Designing a minibinder against a Crp/Fnr family transcriptional regulator from Pseudomonadota

Target sequence: MDFLRYTPTPFLGFLTDDQVARLKKAGHRRTLNDGQFIHSRGDTDPGISIIESGAAKAGIYGTDGEFILTSFLGPGHSFGEFTVFTQIPLSHDVSAVGPTSVIRIPSRTFLELGEAQPAYLSALMRATLMRSHILLEMLHAVRILPLVPRVAKFLLILTPPPPAKPRLRFKQTDLAATIGLSRASMNRALGKLEDLGFIERNYNFIEVLRLHEMHQWLQAEVGDY

Starting binder: MVSEQDYRESLKNLKEKAKRFNDTKERKYLREHVERKKEKYSTIVKNFSEYEKEFDEILELLK

This is the structural model for those sequences.
Amino acid sequence: MDFLRYTPTPFLGFLTDDQVARLKKAGHRRTLNDGQFIHSRGDTDPGISIIESGAAKAGIYGTDGEFILTSFLGPGHSFGEFTVFTQIPLSHDVSAVGPTSVIRIPSRTFLELGEAQPAYLSALMRATLMRSHILLEMLHAVRILPLVPRVAKFLLILTPPPPAKPRLRFKQTDLAATIGLSRASMNRALGKLEDLGFIERNYNFIEVLRLHEMHQWLQAEVGDY
Amino acid sequence: MVSEQDYRESLKNLKEKAKRFNDTKERKYLREHVERKKEKYSTIVKNFSEYEKEFDEILELLK
């Protein structure tokens, strides 16, 4: 399946099994329930955190309390490195989505690992560049795409990859805010995607059906972006 | 390098969320997070007494 444009390779995906094992030994594990904060905006020393299992969402709370999502982080993805390398306080809140296990590596420990083995630094750079590509795709969608293609692109970006079920369990107000739509416009777009057979709306989640075909449909609608 | 201003800005951001959050679960999770940060600051920040009052104000907002 060719979803590489929307499914970035995680940090751990650029490392060998031995390198991953060394990171896990160097860090401290924390388990979290759905909704619990991992880090908050303004954190000065978050370290580097890695999703071992489960997921996290990163974003900013708006003035009305809605969460504007910037990243959905599955297993193997890292966060916090921005502050480690820039010394700028963390820009986003990060919280668990479902039961989650996170390994946090102290900033100094990670920098020492990178000094000893530069492969850790190059892997992190590659993962960061992949995530930056997704952010640019999101920016493009919000700025340029018409209603229905815009929603489709965000669903492609936010849908968990296999083996997870292709389901999105975000609050509708958060998703609408993330996409830059009113609730009414969001509902109309979801209705059209459902009529096309690409999604099924359920009480507490949206299931993405025929993910490959939705991707091909999107490319036909708006071209190669 | 972490400055005094960075610590105060971090607490300001938490306080703003404490004022805005209306959902009971979100308020509970924010309160737990603030409690964890208060404990962390008490062990690593030399001037913790200067921040303790602000932490307590945020926690009061989240009751």

Every structure and every statement about binding here comes from computation, not measurement.

1. What does D6G, in the binder's first helix, do to the starting design? Result: predicted binding is essentially unchanged. Asp6 rests against target Pro89, whereas glycine only grazes target Thr44, and binder Ser10 loses its hold on target Gly42. These loop contacts appear dispensable, and the starting design remains the incumbent.

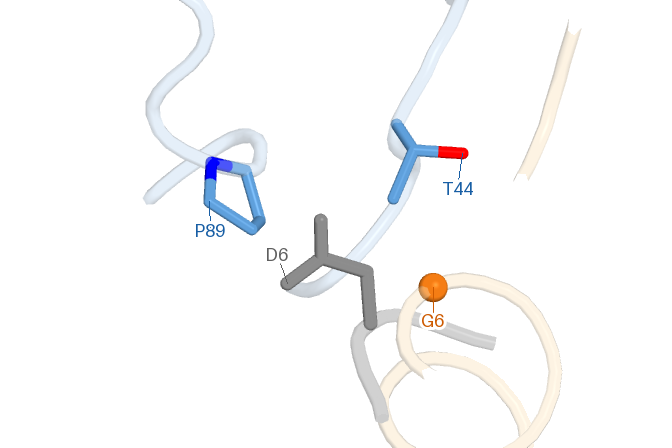
D6G beside target Thr44 and Pro89, with the old side chain gray, the new one orange and target residues blue. These views use one predicted model apiece and draw its polar contacts as dashes; some don't hold up in repeat predictions, and the text doesn't count them.

2. How does F21W, in the loop after the first helix, fare? Result: it is predicted to weaken binding greatly. Binder Phe21 nestles against target Phe37 and Tyr61, while the mutant cannot be placed reliably. Tryptophan is also aromatic, so its larger ring may simply not fit. Phe21 stays.

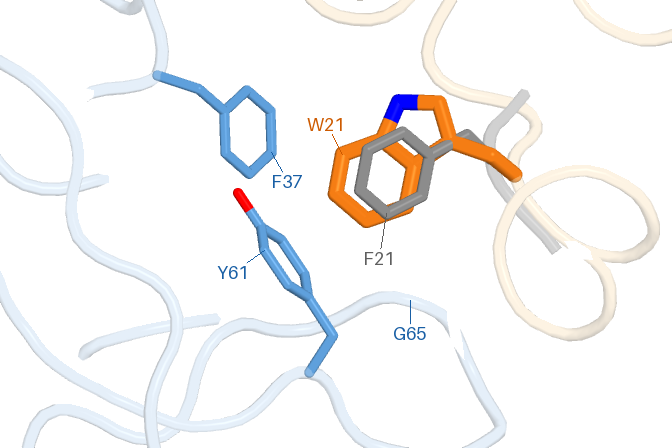
F21W laid onto the earlier design's pose, with target Phe37, Tyr61 and Gly65.

3. What follows from R20E, late in the first helix? Result: the mutation is predicted to diminish binding sharply. Binder Arg20 brushes target Tyr61, Gly62 and Thr63; with glutamate, the binding position becomes uncertain. A carboxylate may suit this uncharged patch less than arginine's long aliphatic stem does. The mutant is dropped.

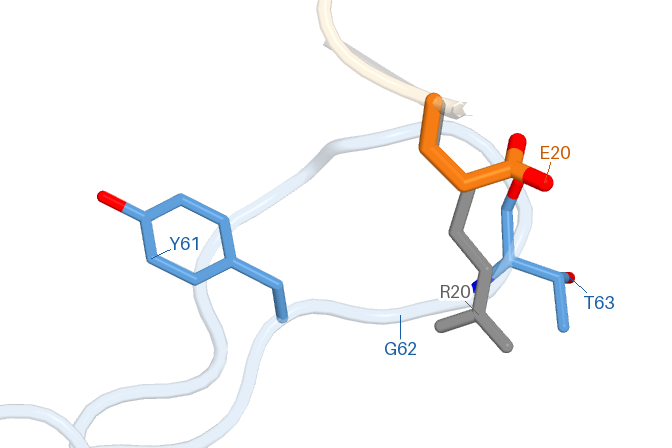
R20E laid onto the earlier design's pose, with target Tyr61, Gly62 and Thr63.

4. What happens with S10Y and L14Y together in the first helix? Result: the pair is predicted to weaken binding greatly and is discarded. Binder Ser10 hydrogen-bonds to the backbone of target Gly42, and Leu14 skims target Ser40. The mutant has no dependable placement. Crowding against this loop is plausible, but neither tyrosine can be blamed individually.

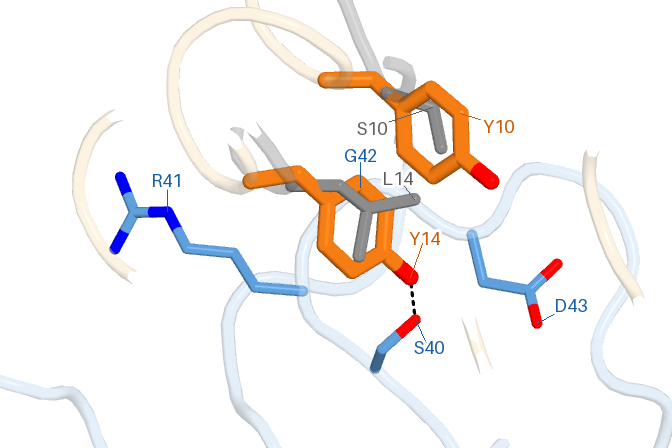
S10Y and L14Y beside target Ser40, Arg41, Gly42 and Asp43.

5. What is the effect of E26N in the second helix? Result: predicted binding holds steady, and the incumbent stands. Binder Glu26 forms a salt bridge with target Lys171, while asparagine makes no lasting contact. The bridge evidently adds little, perhaps because water solvates both charges well.

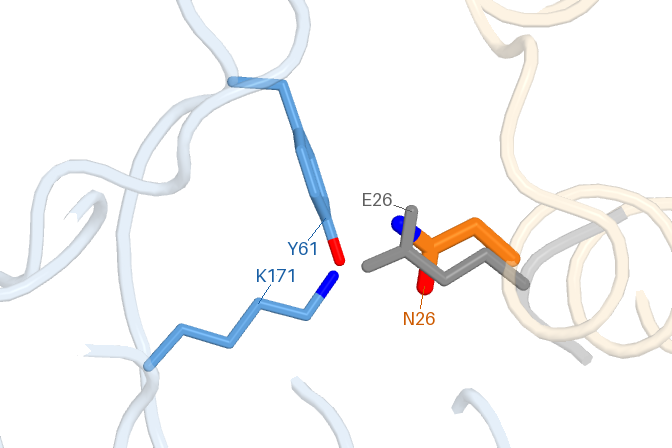
E26N with target Tyr61 and Lys171.

6. How does R20N compare with the incumbent? Result: it is predicted to diminish binding, though less severely than R20E. Arginine's light contact with target Tyr61, Gly62 and Thr63 gives way to an uncertain pose. Asparagine is neutral, so negative charge cannot be the whole problem; short polar side chains may offer too little nonpolar surface. Arg20 stays.

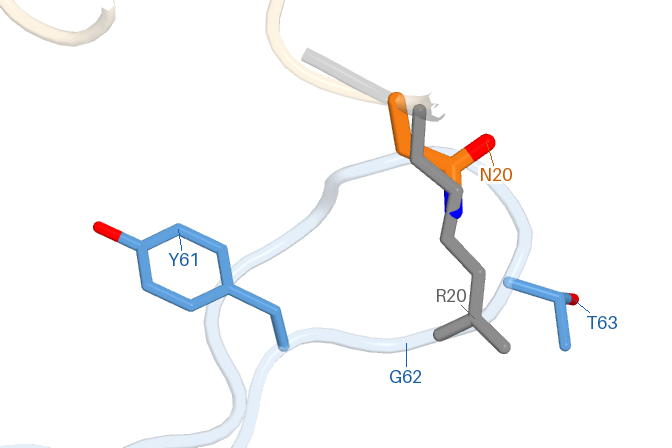
R20N with target Tyr61, Gly62 and Thr63.

7. What does D6S do in the first helix? Result: predicted binding is about the same, so the mutation is not kept. Serine leans on target Thr44 where aspartate met target Pro89. As with glycine, the binder seems indifferent to this exchange.

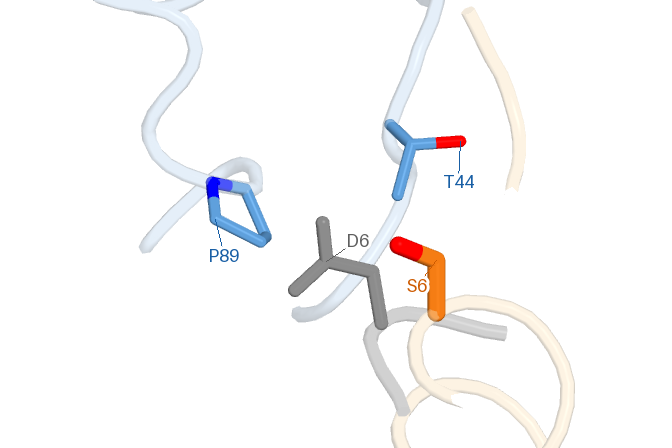
D6S with target Thr44 and Pro89.

8. How do E9Q and R20I, both in the first helix, fare together? Result: they are predicted to boost binding greatly, and this mutant becomes the incumbent. Neither Glu9 nor Gln9 holds a steady target contact. Ile20 keeps the light contact with target Tyr61, Gly62 and Thr63 and also reaches Gly65. Binder Asn13 gains a hydrogen bond to the backbone of target Arg41, while Ser10 loses its bond to Gly42. A nonpolar preference at position 20 would fit all its variants, but E9Q also removes a negative charge, and the credit cannot be divided.

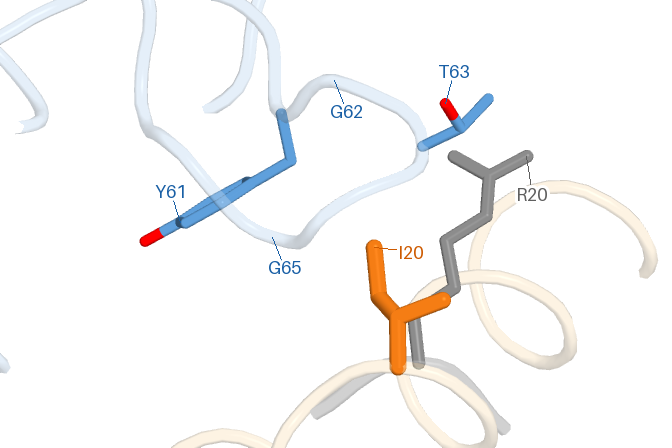
R20I with target Tyr61, Gly62, Thr63 and Gly65.

9. What comes of N13F, midway along the first helix? Result: it is predicted to strengthen binding and is carried forward. Asn13 touches target Arg41 and hydrogen-bonds to its backbone. Phenylalanine gives up that bond but lies across both Arg41 and Gly42. A flat ring can cover an arginine stem and the exposed backbone of glycine, which probably outweighs the lost bond.

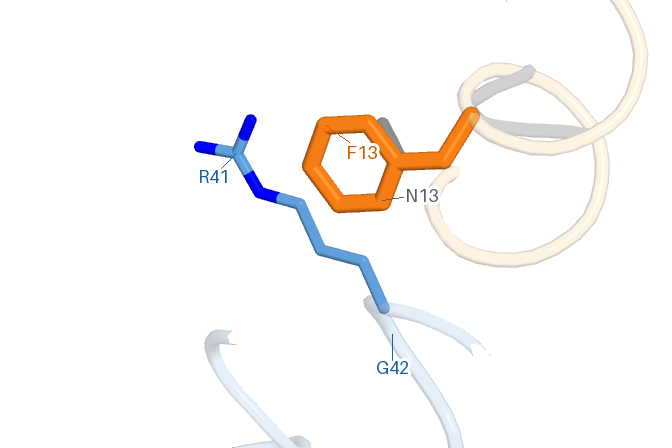
N13F with target Arg41 and Gly42.

10. What does S10N do to this incumbent? Result: predicted binding hardly moves, and Ser10 stays. Serine and asparagine both sit against target Gly42, so the somewhat larger polar side chain seems to fit without adding anything.

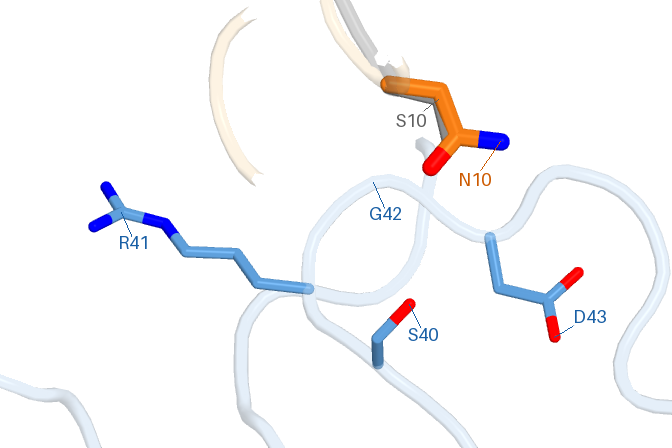
S10N with target Ser40, Arg41, Gly42 and Asp43.

11. What about E26S with Y29E, both in the second helix? Result: the mutant is level with the incumbent in predicted binding and is set aside. Ser26 gives up the salt bridge to target Lys171, while Glu29 lies against target Gly35 and Gln36 as tyrosine does. Unless the effects cancel, neither the bridge nor the ring is essential.

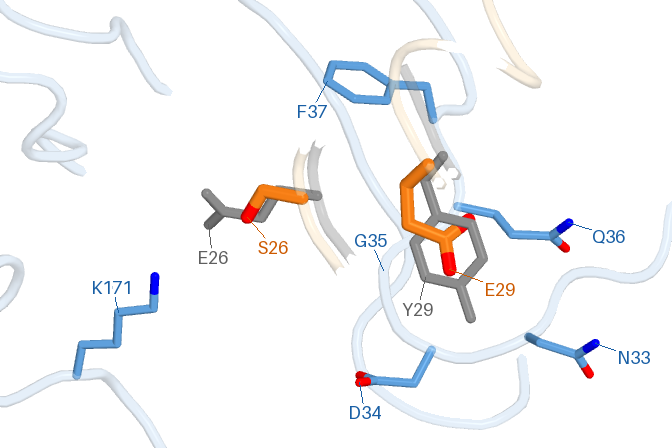
Y29E and E26S with target Asn33, Asp34, Gly35, Gln36, Phe37 and Lys171.

12. How does K37M, farther along the second helix, perform? Result: predicted binding is much as before, so Lys37 remains. Its salt bridge to target Asp43 becomes a simple contact with methionine, and binder Lys40 takes over the charge pairing. Binder Tyr7 also meets target Thr44, and Ser10 regains its hydrogen bond to Gly42. These shifts may offset the loss.

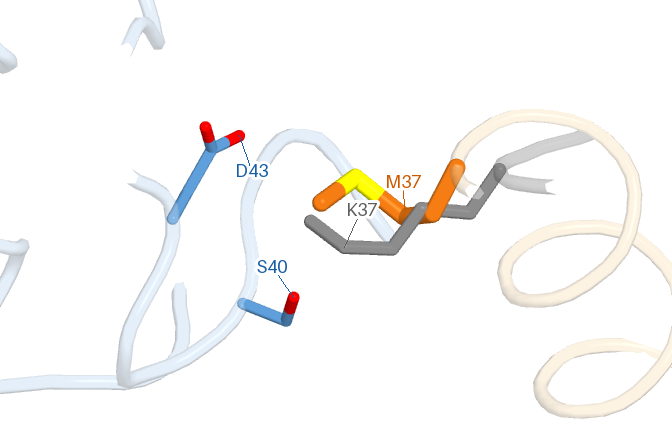
K37M with target Ser40 and Asp43.

13. What happens when F21R, in the loop, is combined with E26V in the second helix? Result: the combination is predicted to diminish binding drastically and is dropped. The incumbent sets Phe21 against target Phe37 and Tyr61 and Glu26 against Lys171; the mutant finds no trustworthy pose. Since position 26 tolerates other mutations, a charge in the aromatic cluster is the likelier cause, although F21R is not tested alone.

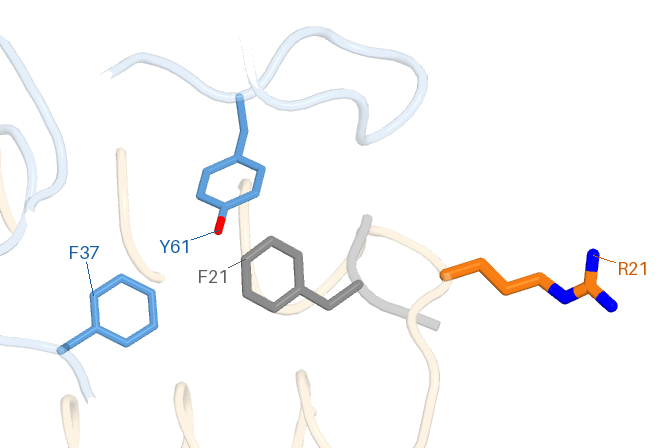
F21R laid onto the earlier design's pose, with target Phe37 and Tyr61.

14. What does Y29N do in the second helix? Result: it is predicted to boost binding, making this mutant the incumbent. Asparagine keeps tyrosine's contacts with target Gly35 and Gln36 and adds a hydrogen bond to the Gly35 backbone. Its short amide seems well placed for this loop and can donate a hydrogen bond, which the glutamate tried earlier normally cannot.

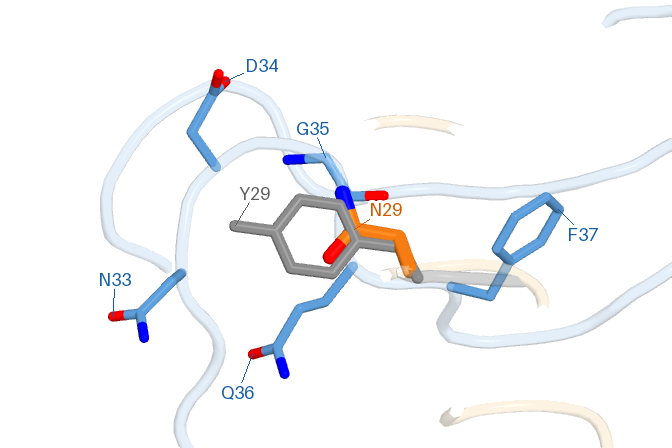
Y29N with target Asn33, Asp34, Gly35, Gln36 and Phe37.

15. How do E26L in the second helix and Y51F in the third fare? Result: predicted binding is effectively the same, and neither is kept. Glu26 by now only grazes target Lys171, whereas leucine settles against target Phe37 and Tyr61. Binder Ile20 presses closer to Thr63 and Asn29 meets Phe37, while position 51 has no steady target contact in either form. The contacts do not explain why the extra packing brings no gain.

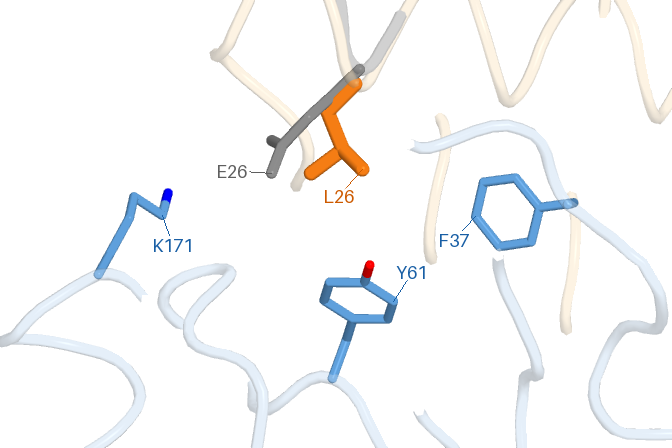
E26L with target Phe37, Tyr61 and Lys171.

16. What is the effect of E16M in the first helix? Result: predicted binding shows no real change, and the incumbent stands. Glu16 has no lasting target contact, and methionine merely brushes target Tyr61, probably burying too little surface to matter.

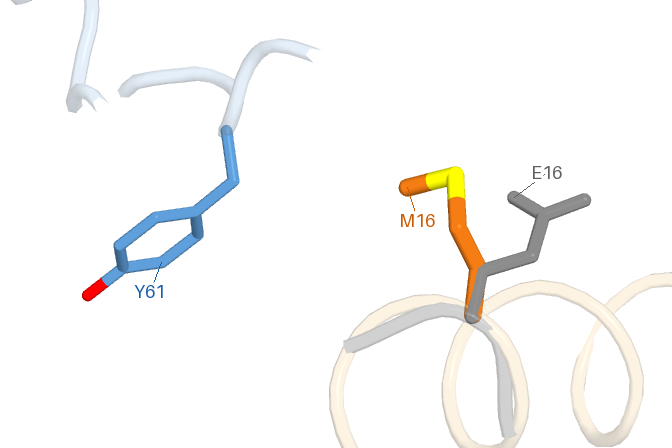
E16M with target Tyr61.

The best design is the mutant from trial 14, which carries E9Q, N13F, R20I and Y29N. Its interface is modelled with confidence, and it is predicted to bind far more strongly than the starting design.

Final binder: MVSEQDYRQSLKFLKEKAKIFNDTKERKNLREHVERKKEKYSTIVKNFSEYEKEFDEILELLK

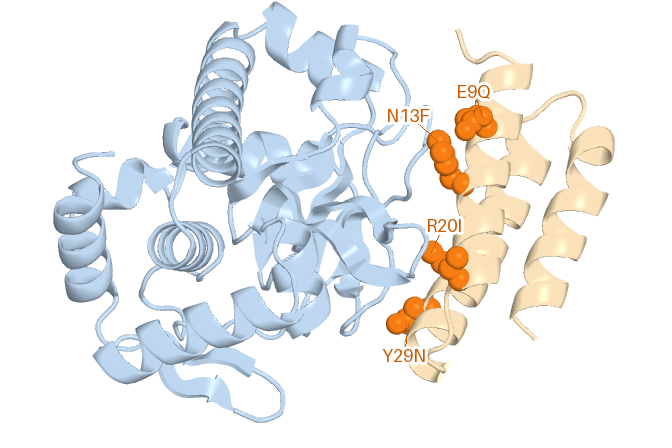
The final complex, with the target pale blue, the binder pale orange and side chains that differ from the start as orange spheres.

The predictions favor a binder that covers target Phe37 and Tyr61 with phenylalanine at position 21, supported by Leu30 and by Lys17, which also pairs with target Asp93. They favor nonpolar isoleucine at 20, though it is tested only alongside Gln9. Along the target's loops, they favor an aromatic ring at 13 over Arg41 and Gly42, and a short amide at 29 bonded to the Gly35 backbone. Binder His33 hydrogen-bonds to target Ser40 but, like Lys17 and Leu30, is never varied. Positions 6, 16, 26 and 37 appear more forgiving.

The predictions argue against tryptophan and probably arginine at 21, glutamate or asparagine at 20, and tyrosines at both 10 and 14.